A nanobody against 6-carboxy-5,6,7,8-tetrahydropterin synthase

The nanobody covered a surface of 6-carboxy-5,6,7,8-tetrahydropterin synthase formed by two helices and the loops beside them. All structures and outcomes described here were computed, not measured.

Target sequence: MYTVRKRLEISASHRLSLSYASKCENLHGHNWIVIVWCRSKQLNPDGMVVDFAHVKRMIQEKLDHKNLNEVLSFNPTAENIAKWICDQIPQCFKVMVQESENNIAWYEEDK

Starting nanobody: DVQLVESGGGLVQPGGSLRLSCAASESISGIIGMAWYRQGPGEQRELVAVIFGEELASYADSVKGRFTISRDNAKNMVYLLMSNLRPEDTAVYYCNRKISLPWGQGTQVTVSS

Predicted complex (target, then binder):
Amino acid sequence: MYTVRKRLEISASHRLSLSYASKCENLHGHNWIVIVWCRSKQLNPDGMVVDFAHVKRMIQEKLDHKNLNEVLSFNPTAENIAKWICDQIPQCFKVMVQESENNIAWYEEDK
Amino acid sequence: DVQLVESGGGLVQPGGSLRLSCAASESISGIIGMAWYRQGPGEQRELVAVIFGEELASYADSVKGRFTISRDNAKNMVYLLMSNLRPEDTAVYYCNRKISLPWGQGTQVTVSS
């Protein structure tokens, strides 16, 4: 089993729907750090688990320099974004999303 | 939840070709990665090919140069064109976006001399 990870950076804005009043309900921006972990028993012809240039291009084309509420169909919490990214990449099993230095979420698939 | 139905399998001689189809119940244009997997007799499912968007394709080393994955988001279809088939390609083939998500029935491909 081969395992690899890739760090990506996304500049994007979002707002959250919460059950209580909060400043997070106003549109605001972050420089997001995203780490994806991918694994496979098999390598592609170039000896890679997944082509991270493809992964980076597709994730950044969807999210980078965007309002996440406009491009995603769910409440864009760090937790929900982590799960969504993981679901977009067949070989991915774990995603970390850092919204800010103190706000980090992980999603990991059940084994 | 998008349901995926595989078709186009069959019995073929070594060196032959088949085109597998995967029909989605809903739009797949919002799904970045789509893939084909296969499971041979007594084996675990393995990734065969992956496509990101409509253009960025990648393959397992075991099928390089013989298989082509494609997808048509307007028709909600994913395809696998298989060429120069070998007996070791005998498997049930599955379309999915993720190995951890529910699986369809698959389509049987049998390559026998």

Residues are numbered sequentially along each chain, not by an antibody scheme. The target's helices presented H54, V55, R57, M58 and I59 on one side and W84, C86, D87 and Q88 on the other, with loop residues K41 to P45 and I89 to C92 nearby. Each variant was made from, and compared with, the best design so far, called the working design. All mutations were in the binder.

1. Relative to the starting design, L56→F in CDR2 together with Y59→H seemed to favor complex formation in the model. F56 lay against target H54, R57 and M58, as leucine had, while H59, like tyrosine, only grazed the loop around target N44. Binder S58 gained a hydrogen bond to N44. The broader ring at 56 may have covered the helix better, but neither mutation was tested alone. Both entered the working design.

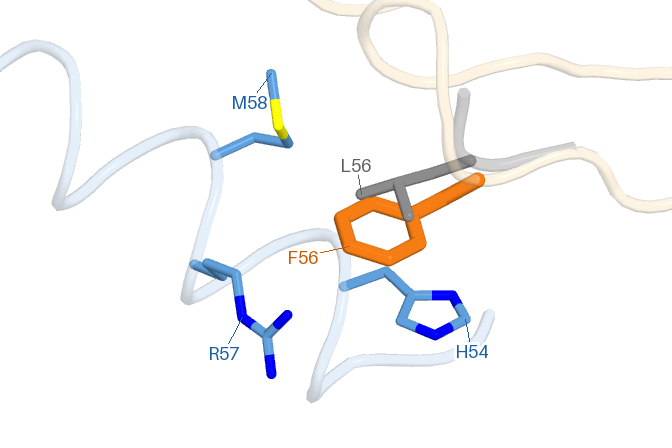
L56→F beside target H54, R57 and M58, with the old side chain gray, the new one orange and target residues blue. Dashes in these pictures mark polar contacts in a single prediction; some don't hold up in repeat predictions, and the text doesn't count them.

2. For the S58→T variant in CDR2, predicted affinity fell. Threonine rested against target N44 without serine's hydrogen bond, and a backbone hydrogen bond between binder D61 and target L43 also disappeared. The added methyl group may have kept the hydroxyl from lining up. Serine stayed.

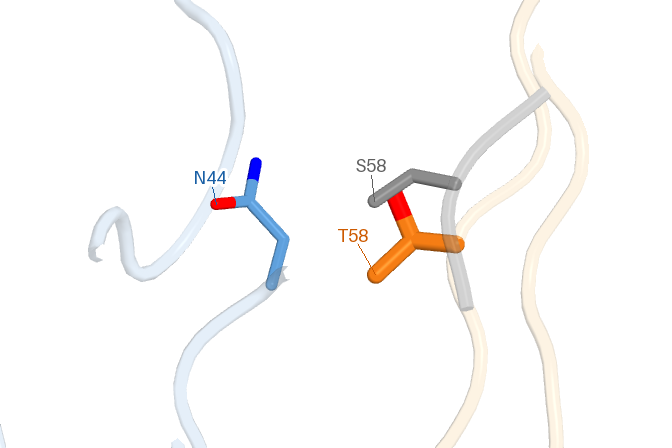
S58→T beside target N44.

3. V50→H with F52→N, both in CDR2, was predicted to leave the binder far less able to bind. Binder V50 had touched target P90, and F52 had lain among target V50, V55, I89 and P90. The variant could not be placed reliably. Polar groups probably suited this nonpolar patch poorly, though their separate effects were unknown. Neither was kept.

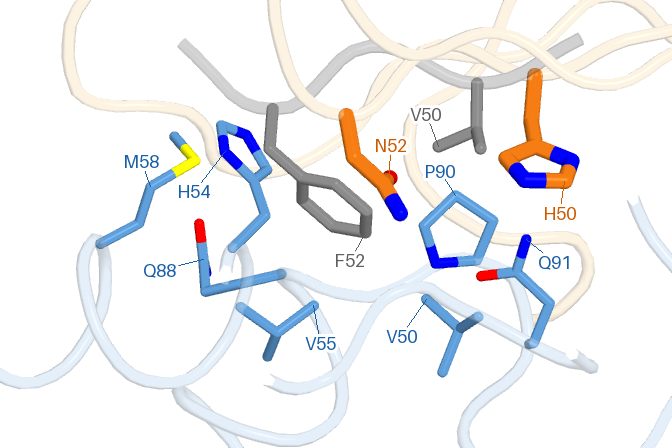
F52→N and V50→H among target V50, H54, V55, M58, Q88, P90 and Q91.

4. K98→F in CDR3 appeared to strongly disfavor the modelled complex. The lysine had donated hydrogen bonds to the backbone of target C86, I89 and C92, at the end of a helix, and formed a salt bridge with target E109. Phenylalanine can do neither, which may explain why no dependable binding arrangement emerged. Lysine was retained.

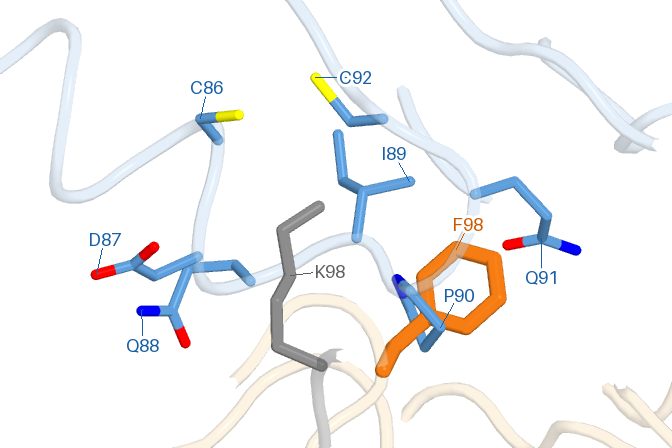
K98→F laid onto the earlier design's pose, beside target C86 to C92.

5. With I32→M in CDR1, computed affinity stayed about level. Methionine preserved isoleucine's contacts with target M58, I59 and Q88, including the hydrogen bond to Q88, and also reached K62 and W84. The extra reach brought no evident benefit, perhaps because a flexible chain costs more to immobilize. I32 remained.

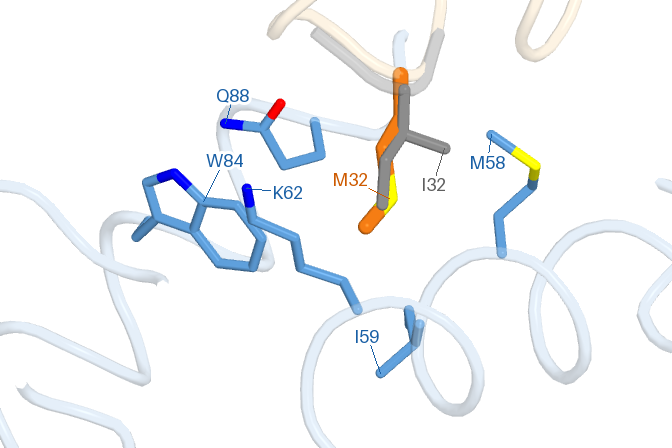
I32→M among target M58, I59, K62, W84 and Q88.

6. I31→Q in CDR1 with K98→L was expected to make the binder much less able to bind. I31 had only brushed target Q88, whereas leucine at 98 removed the charged group that bonded to the target's backbone and E109. No trustworthy pose was found. In light of variant 4, the missing lysine was the likelier cause. Both mutations were discarded.

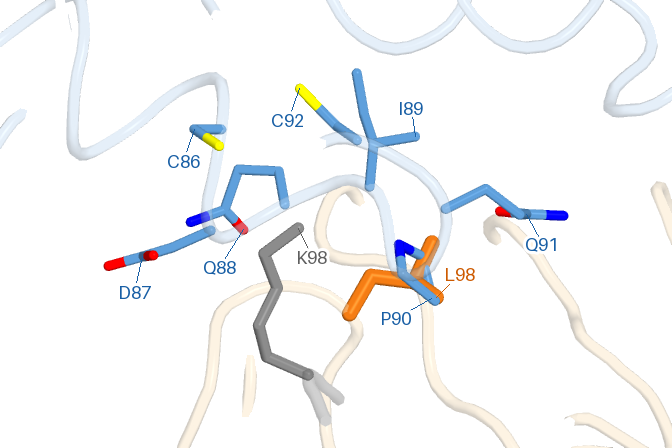
K98→L laid onto the earlier design's pose, beside target C86 to C92.

7. I31→V seemed to leave predicted complex formation essentially unaffected. Both side chains made only glancing contact with target Q88, so removing one carbon probably cost little at this edge of the interface. The working design kept I31.

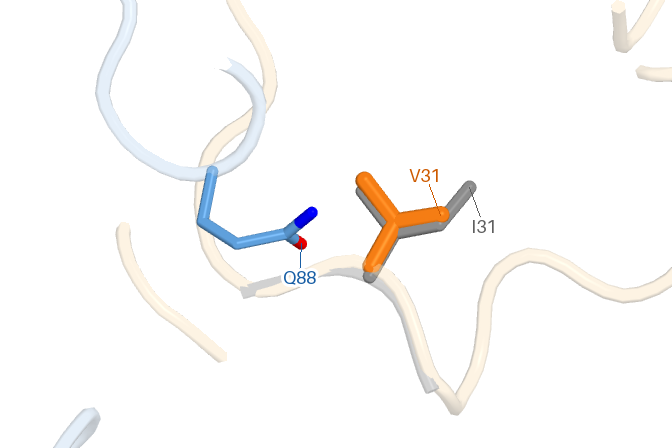
I31→V near target Q88.

8. For V50→L, modelled affinity fell. Valine had sat against target P90, but leucine lost that contact and merely skimmed Q91. Binder A35 also left P90, and the hydrogen bonds from binder E46 and S58 to target Q42 and N44 were lost. The space beside the proline apparently suited a compact side chain, and valine stayed.

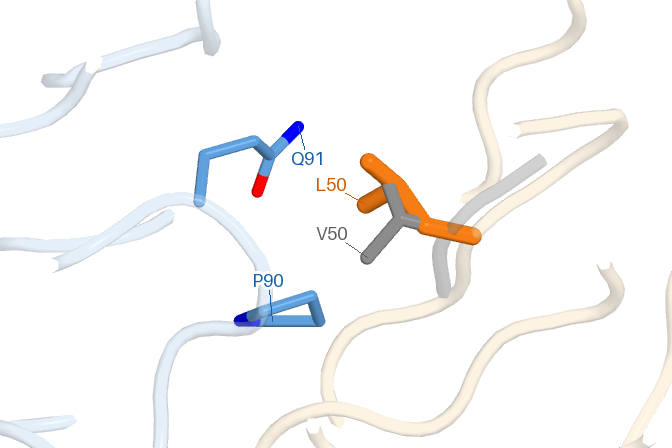
V50→L beside target P90 and Q91.

9. The G30→S variant in CDR1 was predicted to bind about as well as the working design. Serine, like glycine, lay at the fringe of target Q88, and its hydroxyl found no partner on the target. The mutation was not adopted.

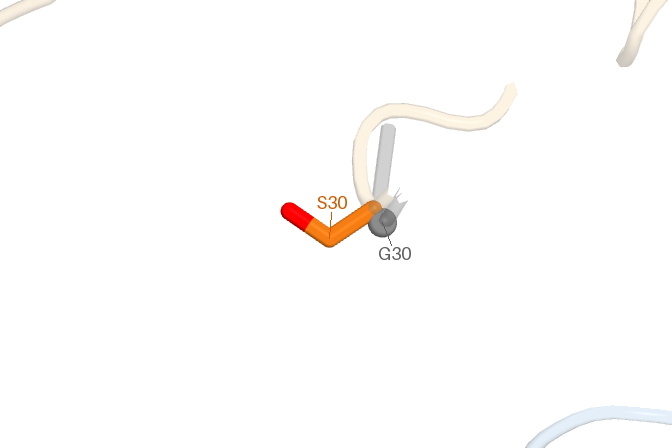
G30→S, with no target residue close enough to be drawn.

10. In the model, G33→E in CDR1 strongly disfavored complex formation. Glycine had made a backbone-to-backbone hydrogen bond with target Q88. Glutamate instead touched P90 and hydrogen-bonded to Q91, and the binder shifted, pulling I32 off target I59 and A35 off P90. The original close approach probably left no room for such a side chain. Glycine was retained.

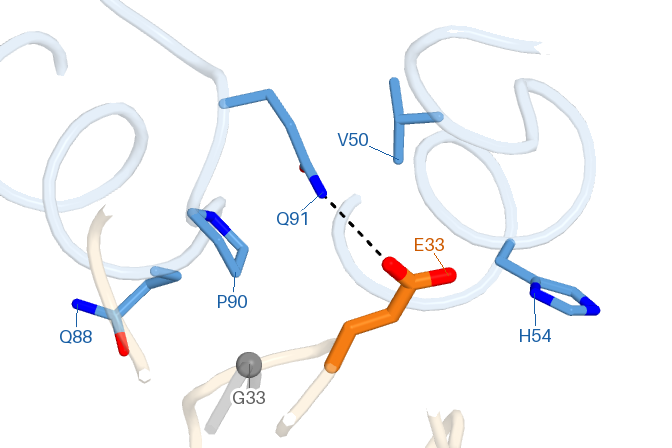
G33→E with target V50, H54, Q88, P90 and Q91.

11. Predicted affinity dropped with F56→S. The ring had spanned target H54, R57 and M58, while serine reached only H54. Binder Q44, E46 and S58 also lost their hydrogen bonds to target K41, Q42 and N44, suggesting that bulk at 56 helped seat the whole binder. F56 stayed.

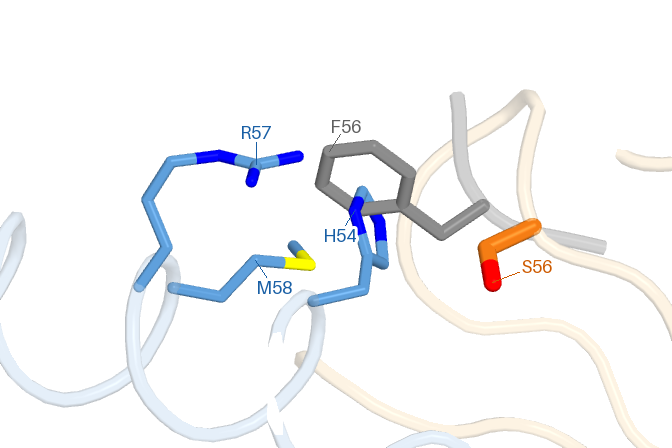
F56→S beside target H54, R57 and M58.

12. F56→Y was expected to leave the binder about equally able to bind. Tyrosine covered the same three target residues and added a hydrogen bond to R57. That bond may have done little more than replace one to water, leaving the ring as the useful feature. Phenylalanine was kept.

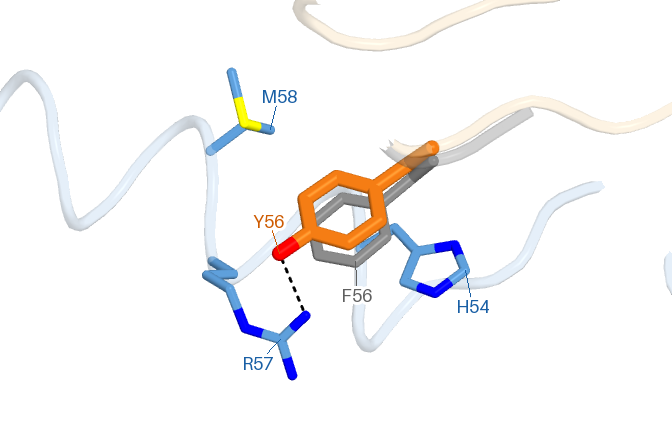
F56→Y beside target H54, R57 and M58.

13. I32→L with S58→H seemed to disfavor the computed complex. L32 reproduced isoleucine's contacts with target M58, I59 and Q88. H58 gave up the hydrogen bond to target N44, instead touching D51 and bonding to its backbone. As in variant 2, losing the N44 bond was a plausible cause, although leucine could have contributed. Neither mutation was carried forward.

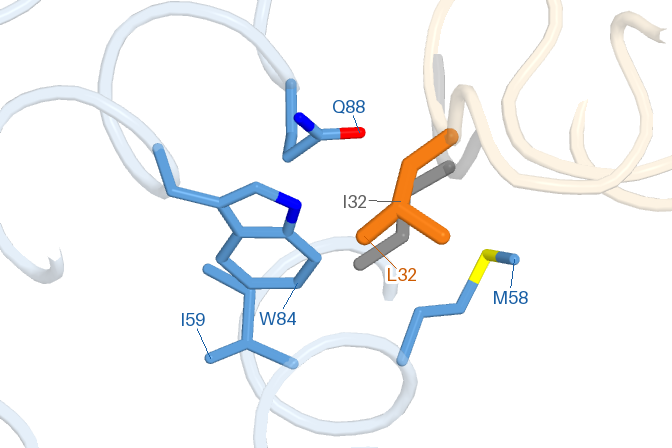
I32→L among target M58, I59, W84 and Q88.

14. For G33→P with K98→Q, predicted affinity fell sharply, and the model could not settle on a pose. Proline lacks a backbone NH and restricts the chain where glycine had bonded to target Q88. Glutamine can donate hydrogen bonds but has no charge to pair with target E109. Either loss might have sufficed, and the working design was unchanged.

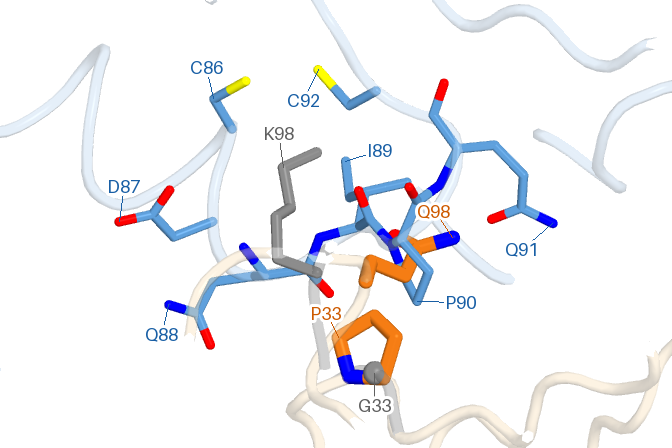
K98→Q and G33→P laid onto the earlier design's pose, beside target C86 to C92.

15. I32→L with R97→F in CDR3 was predicted to leave the binder far less able to bind. L32 again kept isoleucine's contacts. R97 had lightly touched target D87, Q88 and P90, and F97 still grazed D87 and P90. These small differences did not explain so large a decline, though arginine may have supported CDR3 or offered a favorable charge near D87. Both mutations were dropped.

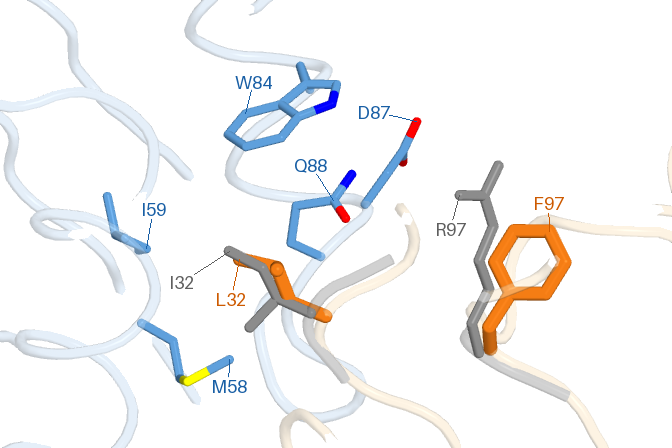
I32→L and R97→F with target M58, I59, W84, D87 and Q88.

16. F52→L appeared to favor complex formation in the model. Phenylalanine had contacted target V50, V55, I89 and P90, whereas leucine rested on H54 and V55. The contacts alone did not account for the gain, but a smaller nonpolar side chain may have fitted more easily against the helix. L52 entered the working design.

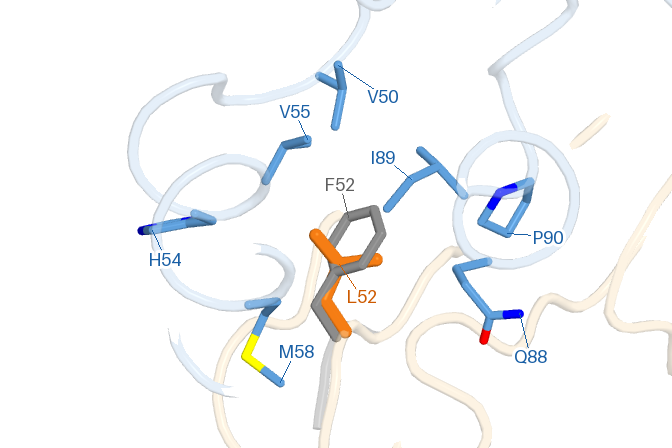
F52→L among target V50, H54, V55, M58, Q88, I89 and P90.

The best design overall therefore carried F52→L, L56→F and Y59→H. It was predicted to bind far better than the starting nanobody, with moderate confidence in the modelled interface, which also included a salt bridge between binder E55 and target R57.

Final nanobody: DVQLVESGGGLVQPGGSLRLSCAASESISGIIGMAWYRQGPGEQRELVAVILGEEFASHADSVKGRFTISRDNAKNMVYLLMSNLRPEDTAVYYCNRKISLPWGQGTQVTVSS

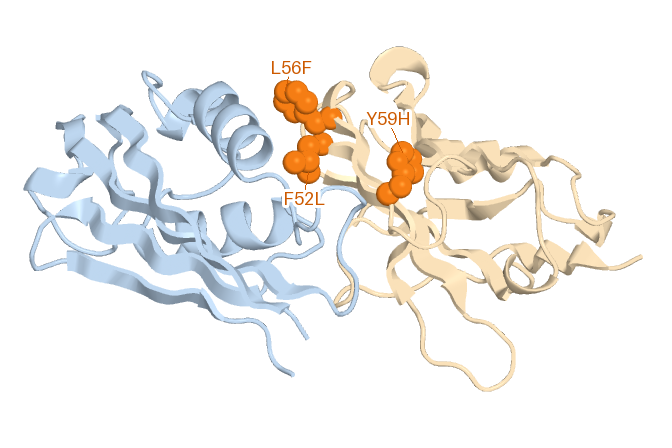
The final complex, with the target pale blue, the binder pale orange and the side chains that differ from the start as orange spheres.

Against this target, the predictions favored lysine at binder position 98, able to reach both the backbone of target C86, I89 and C92 and the charge of E109. They favored glycine at 33 against target Q88, compact valine at 50 against P90, and serine at 58 bonded to N44. The helix from target H54 to I59 suited nonpolar surfaces: leucine at binder 52, a phenylalanine or tyrosine ring at 56, and isoleucine or methionine at 32. Binder positions 30 and 31 each tolerated a conservative change without gain.

The predictions argued against replacing binder K98, enlarging 33, 50 or 58, and shrinking 56 to serine. Polar residues at 50 and 52 and the loss of R97 also deserved caution, although those changes were seen only in double mutants.